The target is a carrier domain-containing protein, possibly just one domain of it. Its binding site is mostly helical, with some loop residues, and the binder is a nanobody.

Target sequence: MSLSKDKMRADIAEALEIAPEEITDEANLFDLGLDSMRLMSLVMTWQDEGEEGDLSEIWEHQTFGAWWGVVAAQRAGA

Starting nanobody: QVQLVESGGGLVQAGGSLRLSCAASGFTDSIDYMAWFRRAPGKEREFVAAIHWASGSTFYTDSVKGRFTISRDHAKNTVSLQMNSLRPEDTAVYYCAAIVPPSPGGRGSYRLYWGQGTRVTVSA

Here is the predicted structure of the unmutated complex.
């Protein structure tokens, strides 16, 4: 099953124990308290749930909108 | 010069084992994770396993849990992947990666550095 933007937001919010509404496209996820271990766990979880794109580029971005941009761009290039 | 050099790939029959190694050089004290990715024919590159360099915490994709073990050797600056009970679907080019945080006080994101890859073929 493909990852949706709403699911990505919800999964990040759950990991951070905050409301999804706090995660705007401009939100810097590390400023909201995300750490690299949780990031690794999220990326592997999304891959295991069926996201077929290469998620490694997510590491090179800090905002939620940019993370979703990585996923969306890979689908557009398919 | 940052360099990652993989070794240990090859041809093996299903049910067999291989051990991959990756030596890191040119890094200072900034590696956050060492990881293994793989790219199977016709597919995008995917995570296989990762290890948090400082703590030793490990992560595995579901398809390899219980069969693959990632480990680190700080003295040799080397990450290894012990691959047991290999299956034909494990056939891929395996890539070592280093995930490096921005410098202290930095203005950037994480950076990924990649090895050249080592080919693993598992025959039926």
């Amino acid at each position: 099953m493909s990852l949706s933007k709403d699911k990505m937001r919800a999964d990040i919010a759950e990991a951070l124990e905050i409301a999804p509404e706090e995660i705007t496209d401009e939100a810097n996820l590390f400023d909201l308290g995300l750490d690299s271990m949780r990031l690794m766990s999220l990326v592997m979880t999304w891959q295991d749930e069926g996201e077929e794109g290469d998620l490694s580029e997510i590491w090179e971005h800090q905002t939620f909108g940019a993370w979703w941009g990585v996923v969306a761009a890979q689908r557009a290039g398919a | 010069q940052v360099q990652l050099v993989e070794s240990g790939g090859g041809l093996v029959q299903a049910g067999g084992s291989l051990r991959l190694s990756c030596a890191a050089s040119g890094f200072t004290d900034s590696i956050d994770y060492m990881a293994w990715f793989r790219r199977a024919p016709g597919k995008e590159r995917e995570f296989v396993a990762a290890i948090h360099w400082a703590s030793g915490s490990t992560f595995y994709t579901d398809s390899v849990k219980g069969r693959f073990t990632i480990s680190r050797d700080h003295a040799k600056n080397t990450v290894s992947l012990q691959m047991n009970s290999l299956r034909p679907e494990d056939t891929a080019v395996y890539y070592c990666a280093a995930i490096v945080p921005p410098s202290p006080g930095g203005r950037g994101s994480y950076r990924l550095y990649w090895g050249q890859g080592t080919r693993v073929t598992v025959s039926a």

All structures and binding outcomes here are computational predictions, and none has been measured. Numbering is sequential along each chain and follows no antibody scheme. Every substitution is in the nanobody, and each variant is made from and compared with the baseline, the best design so far.

## Variant 1: positions 50, 59 and 112

Phenylalanine in place of Ala50, tryptophan in place of Phe59 and glycine in place of Leu112 make the modelled interaction far weaker. In the baseline, CDR2 residues Ala50 and Phe59 both meet target Met40, while Leu112 in CDR3 lies against target Ser56 and Trp59. Crowding in CDR2 or loss of the leucine side chain could be responsible, but the variant has no reliable pose to show which.

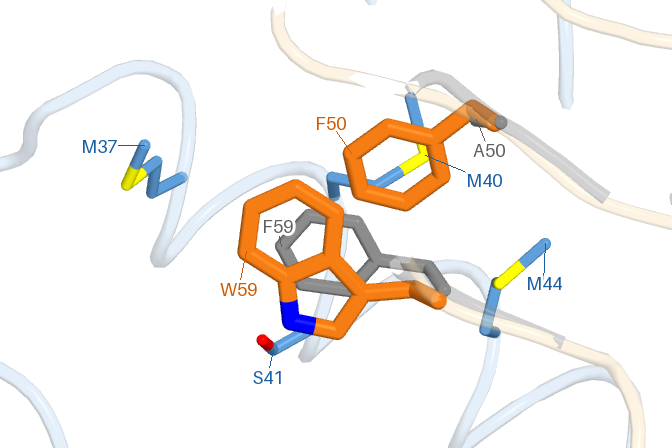
Tryptophan in place of Phe59 and phenylalanine in place of Ala50, overlaid on the baseline pose near target Met37, Met40 and Met44, with old side chains gray, new ones orange and target residues blue. These views use one predicted model apiece and draw its polar contacts as dashes; the text goes by what most predictions agree on, which may be fewer bonds.

## Variant 2: positions 32, 33 and 99

Serine in place of Asp32, asparagine in place of Tyr33 and arginine in place of Ile99 are together predicted to be very damaging. Binder Tyr33 and Ile99 originally touch target Trp59. The nanobody now sits differently, with its Ser32 hydrogen-bonded to target Asp48, Asn33 against target Met44 and Arg99 bonded to target Ser41 and Thr45. These contacts apparently cannot replace the original hydrophobic packing.

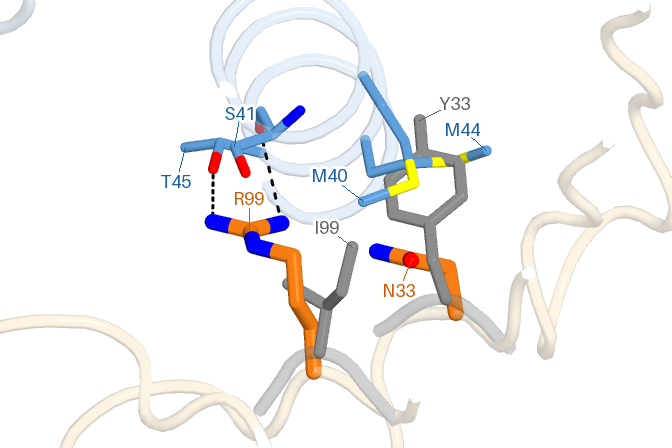
Asparagine in place of Tyr33 and arginine in place of Ile99 near target Ser41, Met44 and Thr45, with the baseline overlaid on the new pose.

## Variant 3: positions 99, 109 and 112

With leucine in place of Ile99, histidine in place of Ser109 and glutamate in place of Leu112, the design is far inferior by the score. The original CDR3 residues cover target Ser56, Trp59 and Glu60. The new glutamate might be repelled by target Glu60, though without a trustworthy pose the cause stays open.

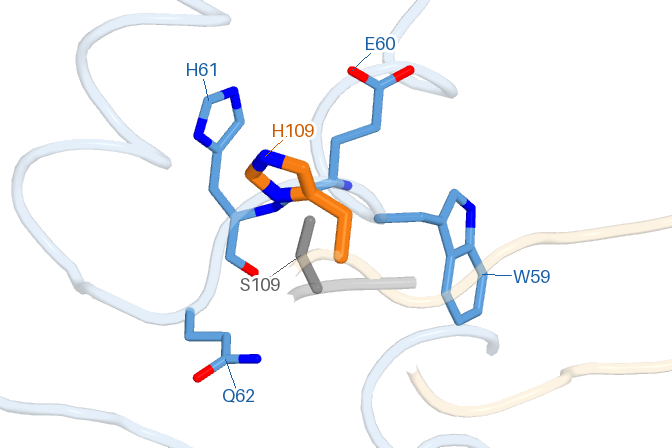
Histidine in place of Ser109, near target Trp59 to Gln62.

## Variant 4: position 109

The modelled interaction gets stronger with proline in place of Ser109. Serine's hydrogen bond to the backbone of target Glu60 disappears, but proline still rests against that residue. Its ring restricts the backbone and may hold CDR3 in a suitable shape. This variant becomes the baseline.

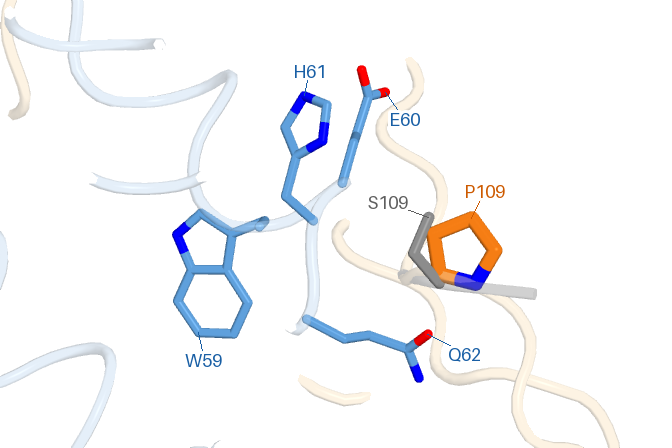
Proline in place of Ser109, near target Trp59 to Gln62.

## Variant 5: position 109

Leucine in place of Pro109 is predicted to be very damaging. The side chain meets target Gln62 instead of Glu60. Binder Tyr110 also loses its backbone hydrogen bond to target Trp59, and binder Phe59 leaves target Ser41. This suggests that a compact residue here helps keep the neighbouring backbone aligned.

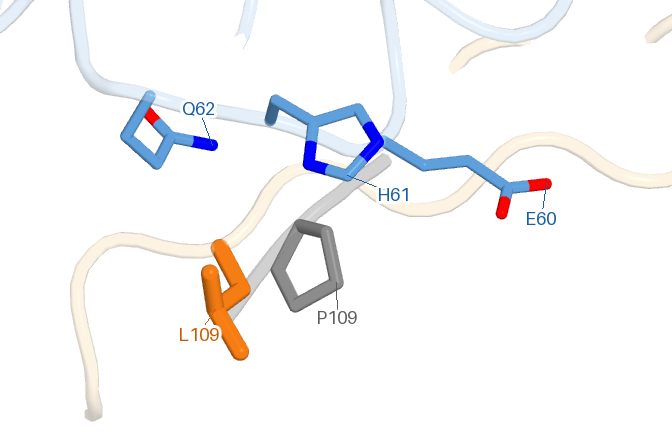
Leucine in place of Pro109, near target Glu60, His61 and Gln62.

## Variant 6: position 33

Phenylalanine in place of Tyr33 is superior by the score. This CDR1 ring still contacts target Ser36, Met37, Met40 and Trp59, while hydrogen bonding to the backbone of the first two is lost. Burying a hydroxyl in such nonpolar surroundings may cost more than its bonds repay. Phe33 joins Pro109 in the baseline.

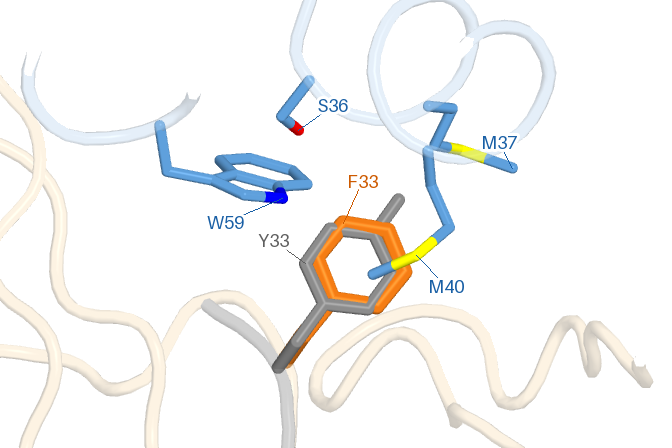
Phenylalanine in place of Tyr33, among target Ser36, Met37, Met40 and Trp59.

## Variant 7: positions 33, 99 and 110

Valine in place of Phe33, leucine in place of Ile99 and methionine in place of Tyr110 leave the modelled interaction much weaker. Leu99 still touches target Trp59, but Val33 reaches only target Met40. Met110 keeps only target Phe30 and lacks the backbone bond to target Trp59. Removing both aromatic rings probably leaves the interface underfilled, although no substitution is isolated.

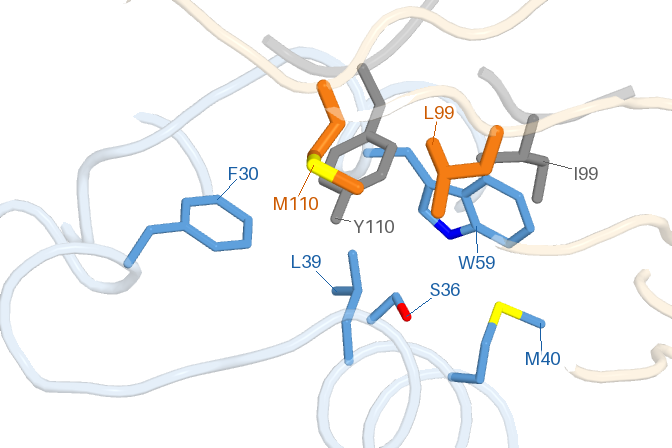
Methionine in place of Tyr110 and leucine in place of Ile99, near target Phe30 and Trp59.

## Variant 8: position 112

Methionine in place of Leu112 is predicted to be tolerated, with no clear gain. It keeps target Trp59 and trades target Ser56 for Glu60, while binder Thr61 loses hydrogen bonds to target Gln47 and Asp48. Either hydrophobic side chain seems adequate beside the tryptophan, and leucine stays.

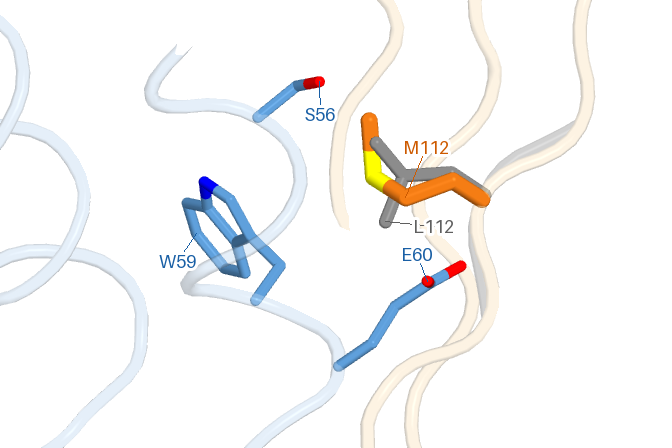
Methionine in place of Leu112, near target Ser56, Trp59 and Glu60.

## Variant 9: positions 33, 99 and 110

Combining valine in place of Phe33, leucine in place of Ile99 and lysine in place of Tyr110 is far inferior by the score. Val33 again meets only target Met40, and Leu99 keeps target Trp59. Lys110 gives up tyrosine's contacts and merely grazes target Glu60, which binder Pro109 no longer touches. A flexible, charged chain seems a poor replacement for the ring, though its share of the loss is unknown.

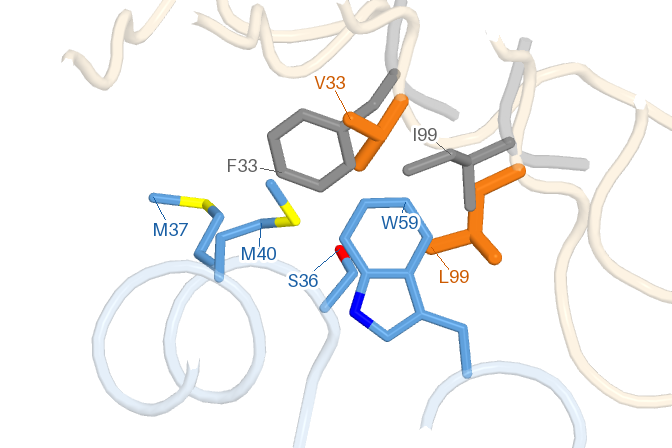
Valine in place of Phe33 and leucine in place of Ile99, near target Met40 and Trp59.

## Variant 10: positions 102, 103 and 110

Threonine in place of Pro102, asparagine in place of Ser103 and phenylalanine in place of Tyr110 are jointly predicted to be advantageous. Phe110 retains tyrosine's contacts with target Phe30, Ser36 and Trp59, including the backbone bond, and adds target Leu39. Binder Pro109 gains target His61 and Gln62, although binder Thr61 and Gly108 lose hydrogen bonds. Positions 102 and 103 have no consistent target contact before or after, so any effect of theirs is presumably indirect. All three substitutions enter the baseline.

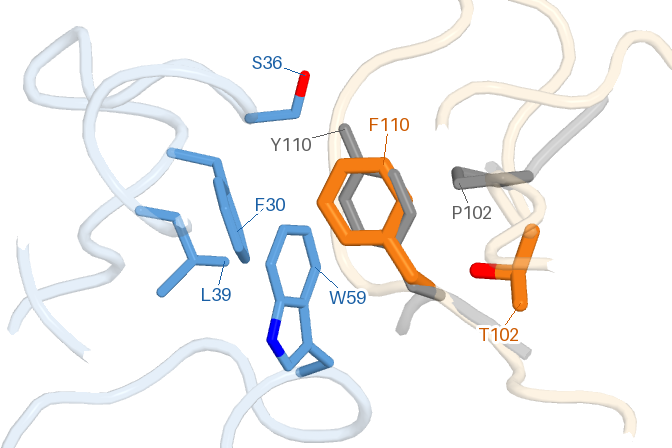
Phenylalanine in place of Tyr110 and threonine in place of Pro102, with target Phe30, Leu39 and Trp59.

## Variant 11: position 52

With asparagine in place of His52, the modelled interaction is essentially unchanged. Both residues lie against target Met37, so this CDR2 contact appears not to need a ring. Histidine remains.

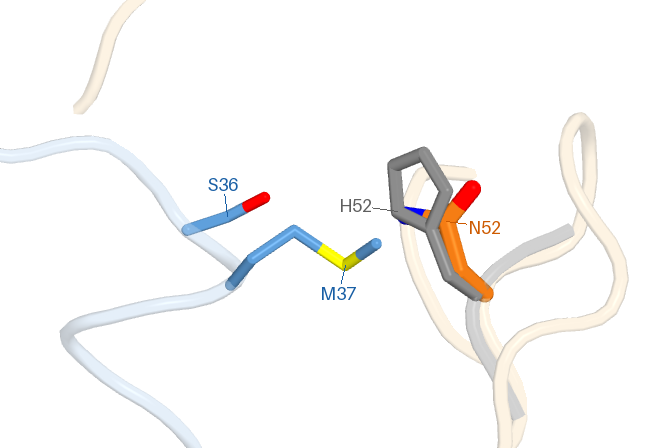
Asparagine in place of His52, near target Ser36 and Met37.

## Variant 12: positions 59, 110 and 111

Tyrosine in place of Phe59, tryptophan in place of Phe110 and serine in place of Arg111 make the modelled interaction weaker. Tyr59 still covers target Met37, Met40 and Met44, Trp110 keeps phenylalanine's partners, and residue 111 only brushes target Glu60 either way. The contacts do not explain the decline.

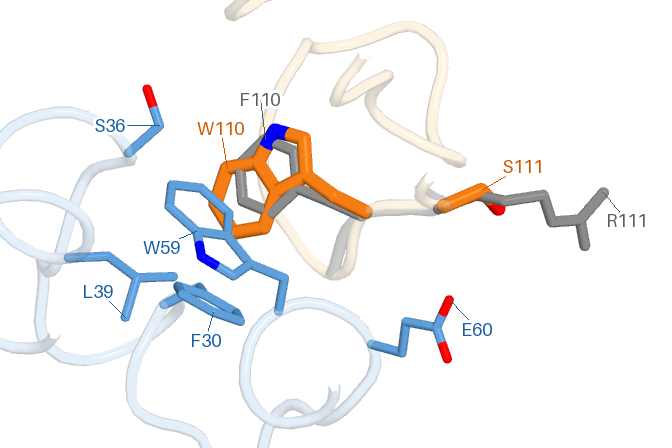
Tryptophan in place of Phe110 and serine in place of Arg111, near target Phe30, Trp59 and Glu60.

## Variant 13: position 110

Tyrosine in place of Phe110 is about level by the score. Both rings meet target Phe30, Ser36, Leu39 and Trp59, with the backbone bond intact. Removing the hydroxyl is therefore unlikely to explain the gain in variant 10 by itself. The baseline keeps phenylalanine.

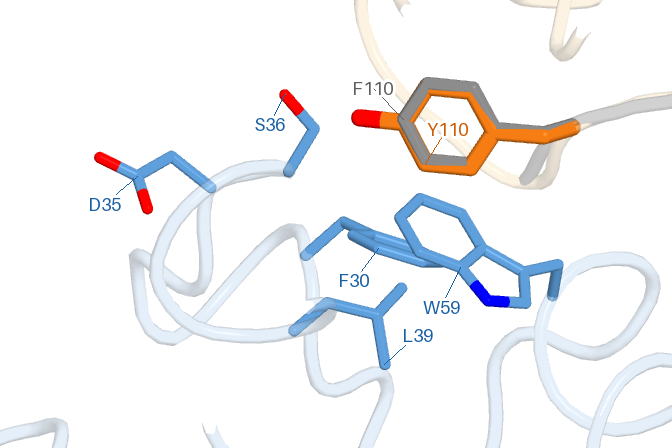
Tyrosine in place of Phe110, among target Phe30, Ser36, Leu39 and Trp59.

## Variant 14: position 111

Histidine in place of Arg111 is predicted to be neutral. It turns a marginal contact with target Glu60 into a hydrogen bond, while binder Leu112 loses target Ser56. The changes may cancel, or both may matter little. Arginine is retained.

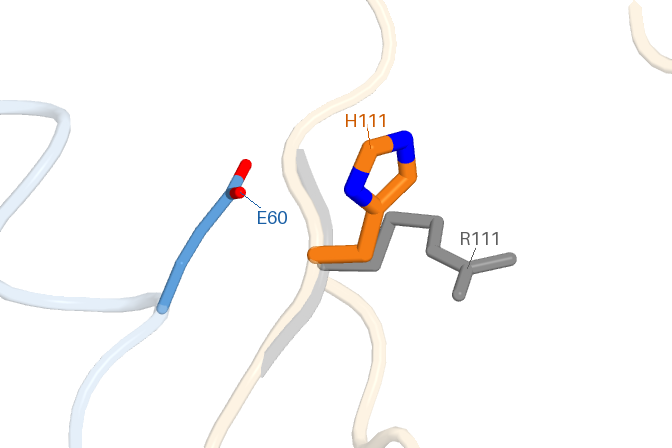
Histidine in place of Arg111, beside target Glu60.

## Variant 15: position 57

Leucine in place of Ser57 leaves the modelled interaction about as strong as before. Leucine settles against target Met37, which serine scarcely reaches. Binder Phe33, His52 and Phe59 already contact that methionine, so further cover may add little. Serine stays.

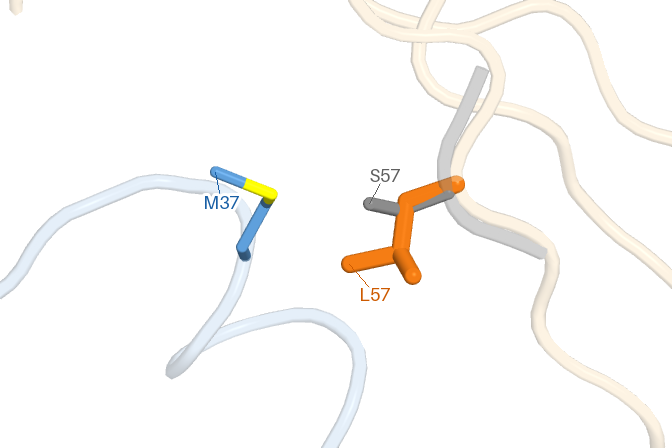
Leucine in place of Ser57, beside target Met37.

## Variant 16: positions 33, 99 and 111

Alanine in place of Phe33, leucine in place of Ile99 and lysine in place of Arg111 are predicted to be severely damaging as a set. Ala33 has only a faint contact with target Met40, and binder Phe110 loses its packing against target Trp59. Positions 99 and 111 keep their partners, which makes the missing ring the likeliest cause, though an unproven one. Renewed hydrogen bonds from binder Thr61 to target Gln47 and Asp48 do not compensate.

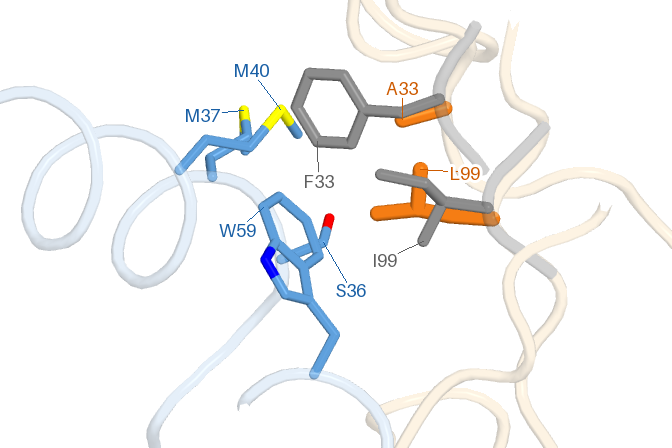
Alanine in place of Phe33 and leucine in place of Ile99, near target Met40 and Trp59.

## Variant 17: positions 32, 33 and 109

With glutamine in place of Asp32, isoleucine in place of Phe33 and lysine in place of Pro109, the modelled interaction gets far weaker. These replace a hydrogen-bond partner of target Ser36, the ring against target Met40 and Trp59, and the proline beside target Glu60 to Gln62. Any of them could matter, and no dependable pose emerges.

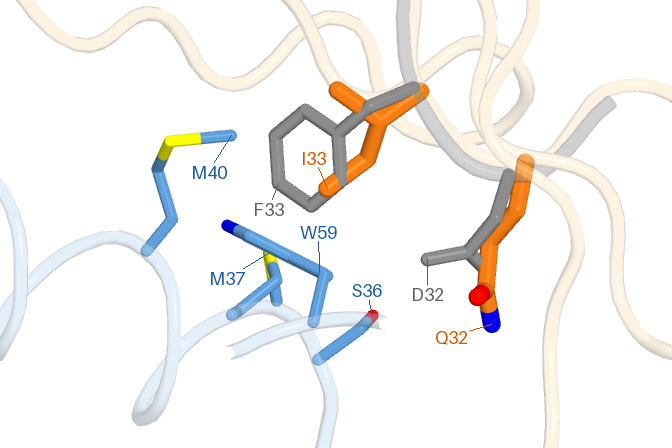
Isoleucine in place of Phe33 and glutamine in place of Asp32, overlaid on the baseline pose near target Ser36, Met37, Met40 and Trp59.

## Variant 18: position 52

Phenylalanine in place of His52 is inferior by the score. It extends beyond target Met37 to Ser36 and Met40, but binder Phe33 loses target Ser36 and Met37, and binder Phe47 loses target Val43. The larger ring seems to compete with Phe33 for space, outweighing the hydrogen bonds regained by binder Thr61.

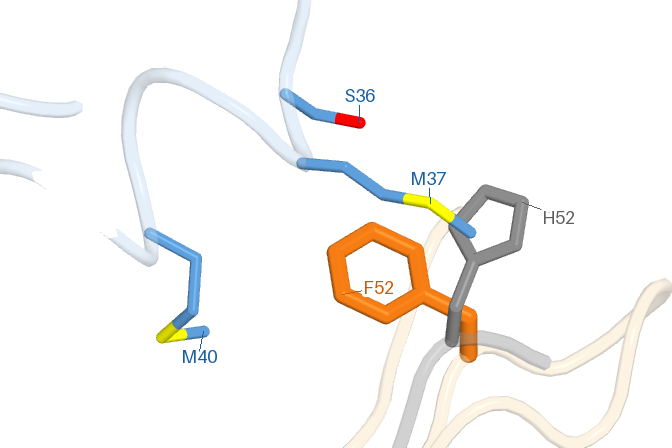
Phenylalanine in place of His52, near target Ser36, Met37 and Met40.

## The final design

Variant 10 is the best overall and is far superior to the start by the score. It carries Phe33, Thr102, Asn103, Pro109 and Phe110, and its interface is predicted with confidence.

Final nanobody: QVQLVESGGGLVQAGGSLRLSCAASGFTDSIDFMAWFRRAPGKEREFVAAIHWASGSTFYTDSVKGRFTISRDHAKNTVSLQMNSLRPEDTAVYYCAAIVPTNPGGRGPFRLYWGQGTRVTVSA

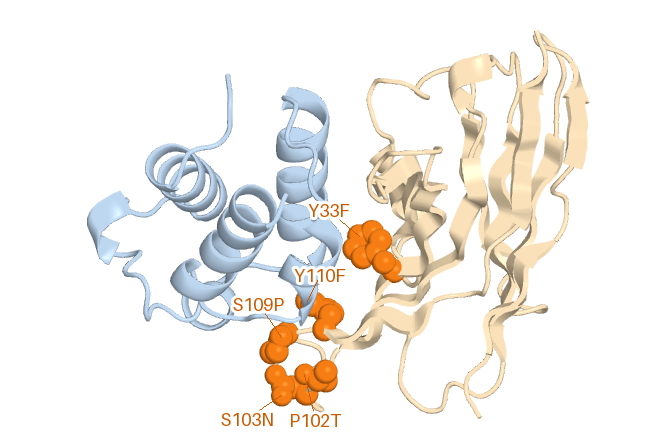
The final complex, with the target pale blue, the nanobody pale orange and side chains that differ from the start as orange spheres.

## What the target wants

The predictions favor hydrophobic cover over target Met37, Met40, Met44 and Trp59. On the binder, they favor an aromatic ring at 33, preferably phenylalanine, and phenylalanine or tyrosine at 110, with its backbone bonded to target Trp59. Proline is the best residue tried at 109. Leucine or methionine suits 112, and histidine or asparagine suits 52.

Binder Phe47, Ala50, Phe59 and Ile99 complete the hydrophobic face, and framework Arg45 forms a salt bridge with target Asp54, though none is tested alone. The predictions argue against leucine at 109, phenylalanine at 52, and combinations that remove the ring at 33 or 110. An added hydrogen bond or contact, as at binder positions 111 and 57, need not strengthen the modelled interaction.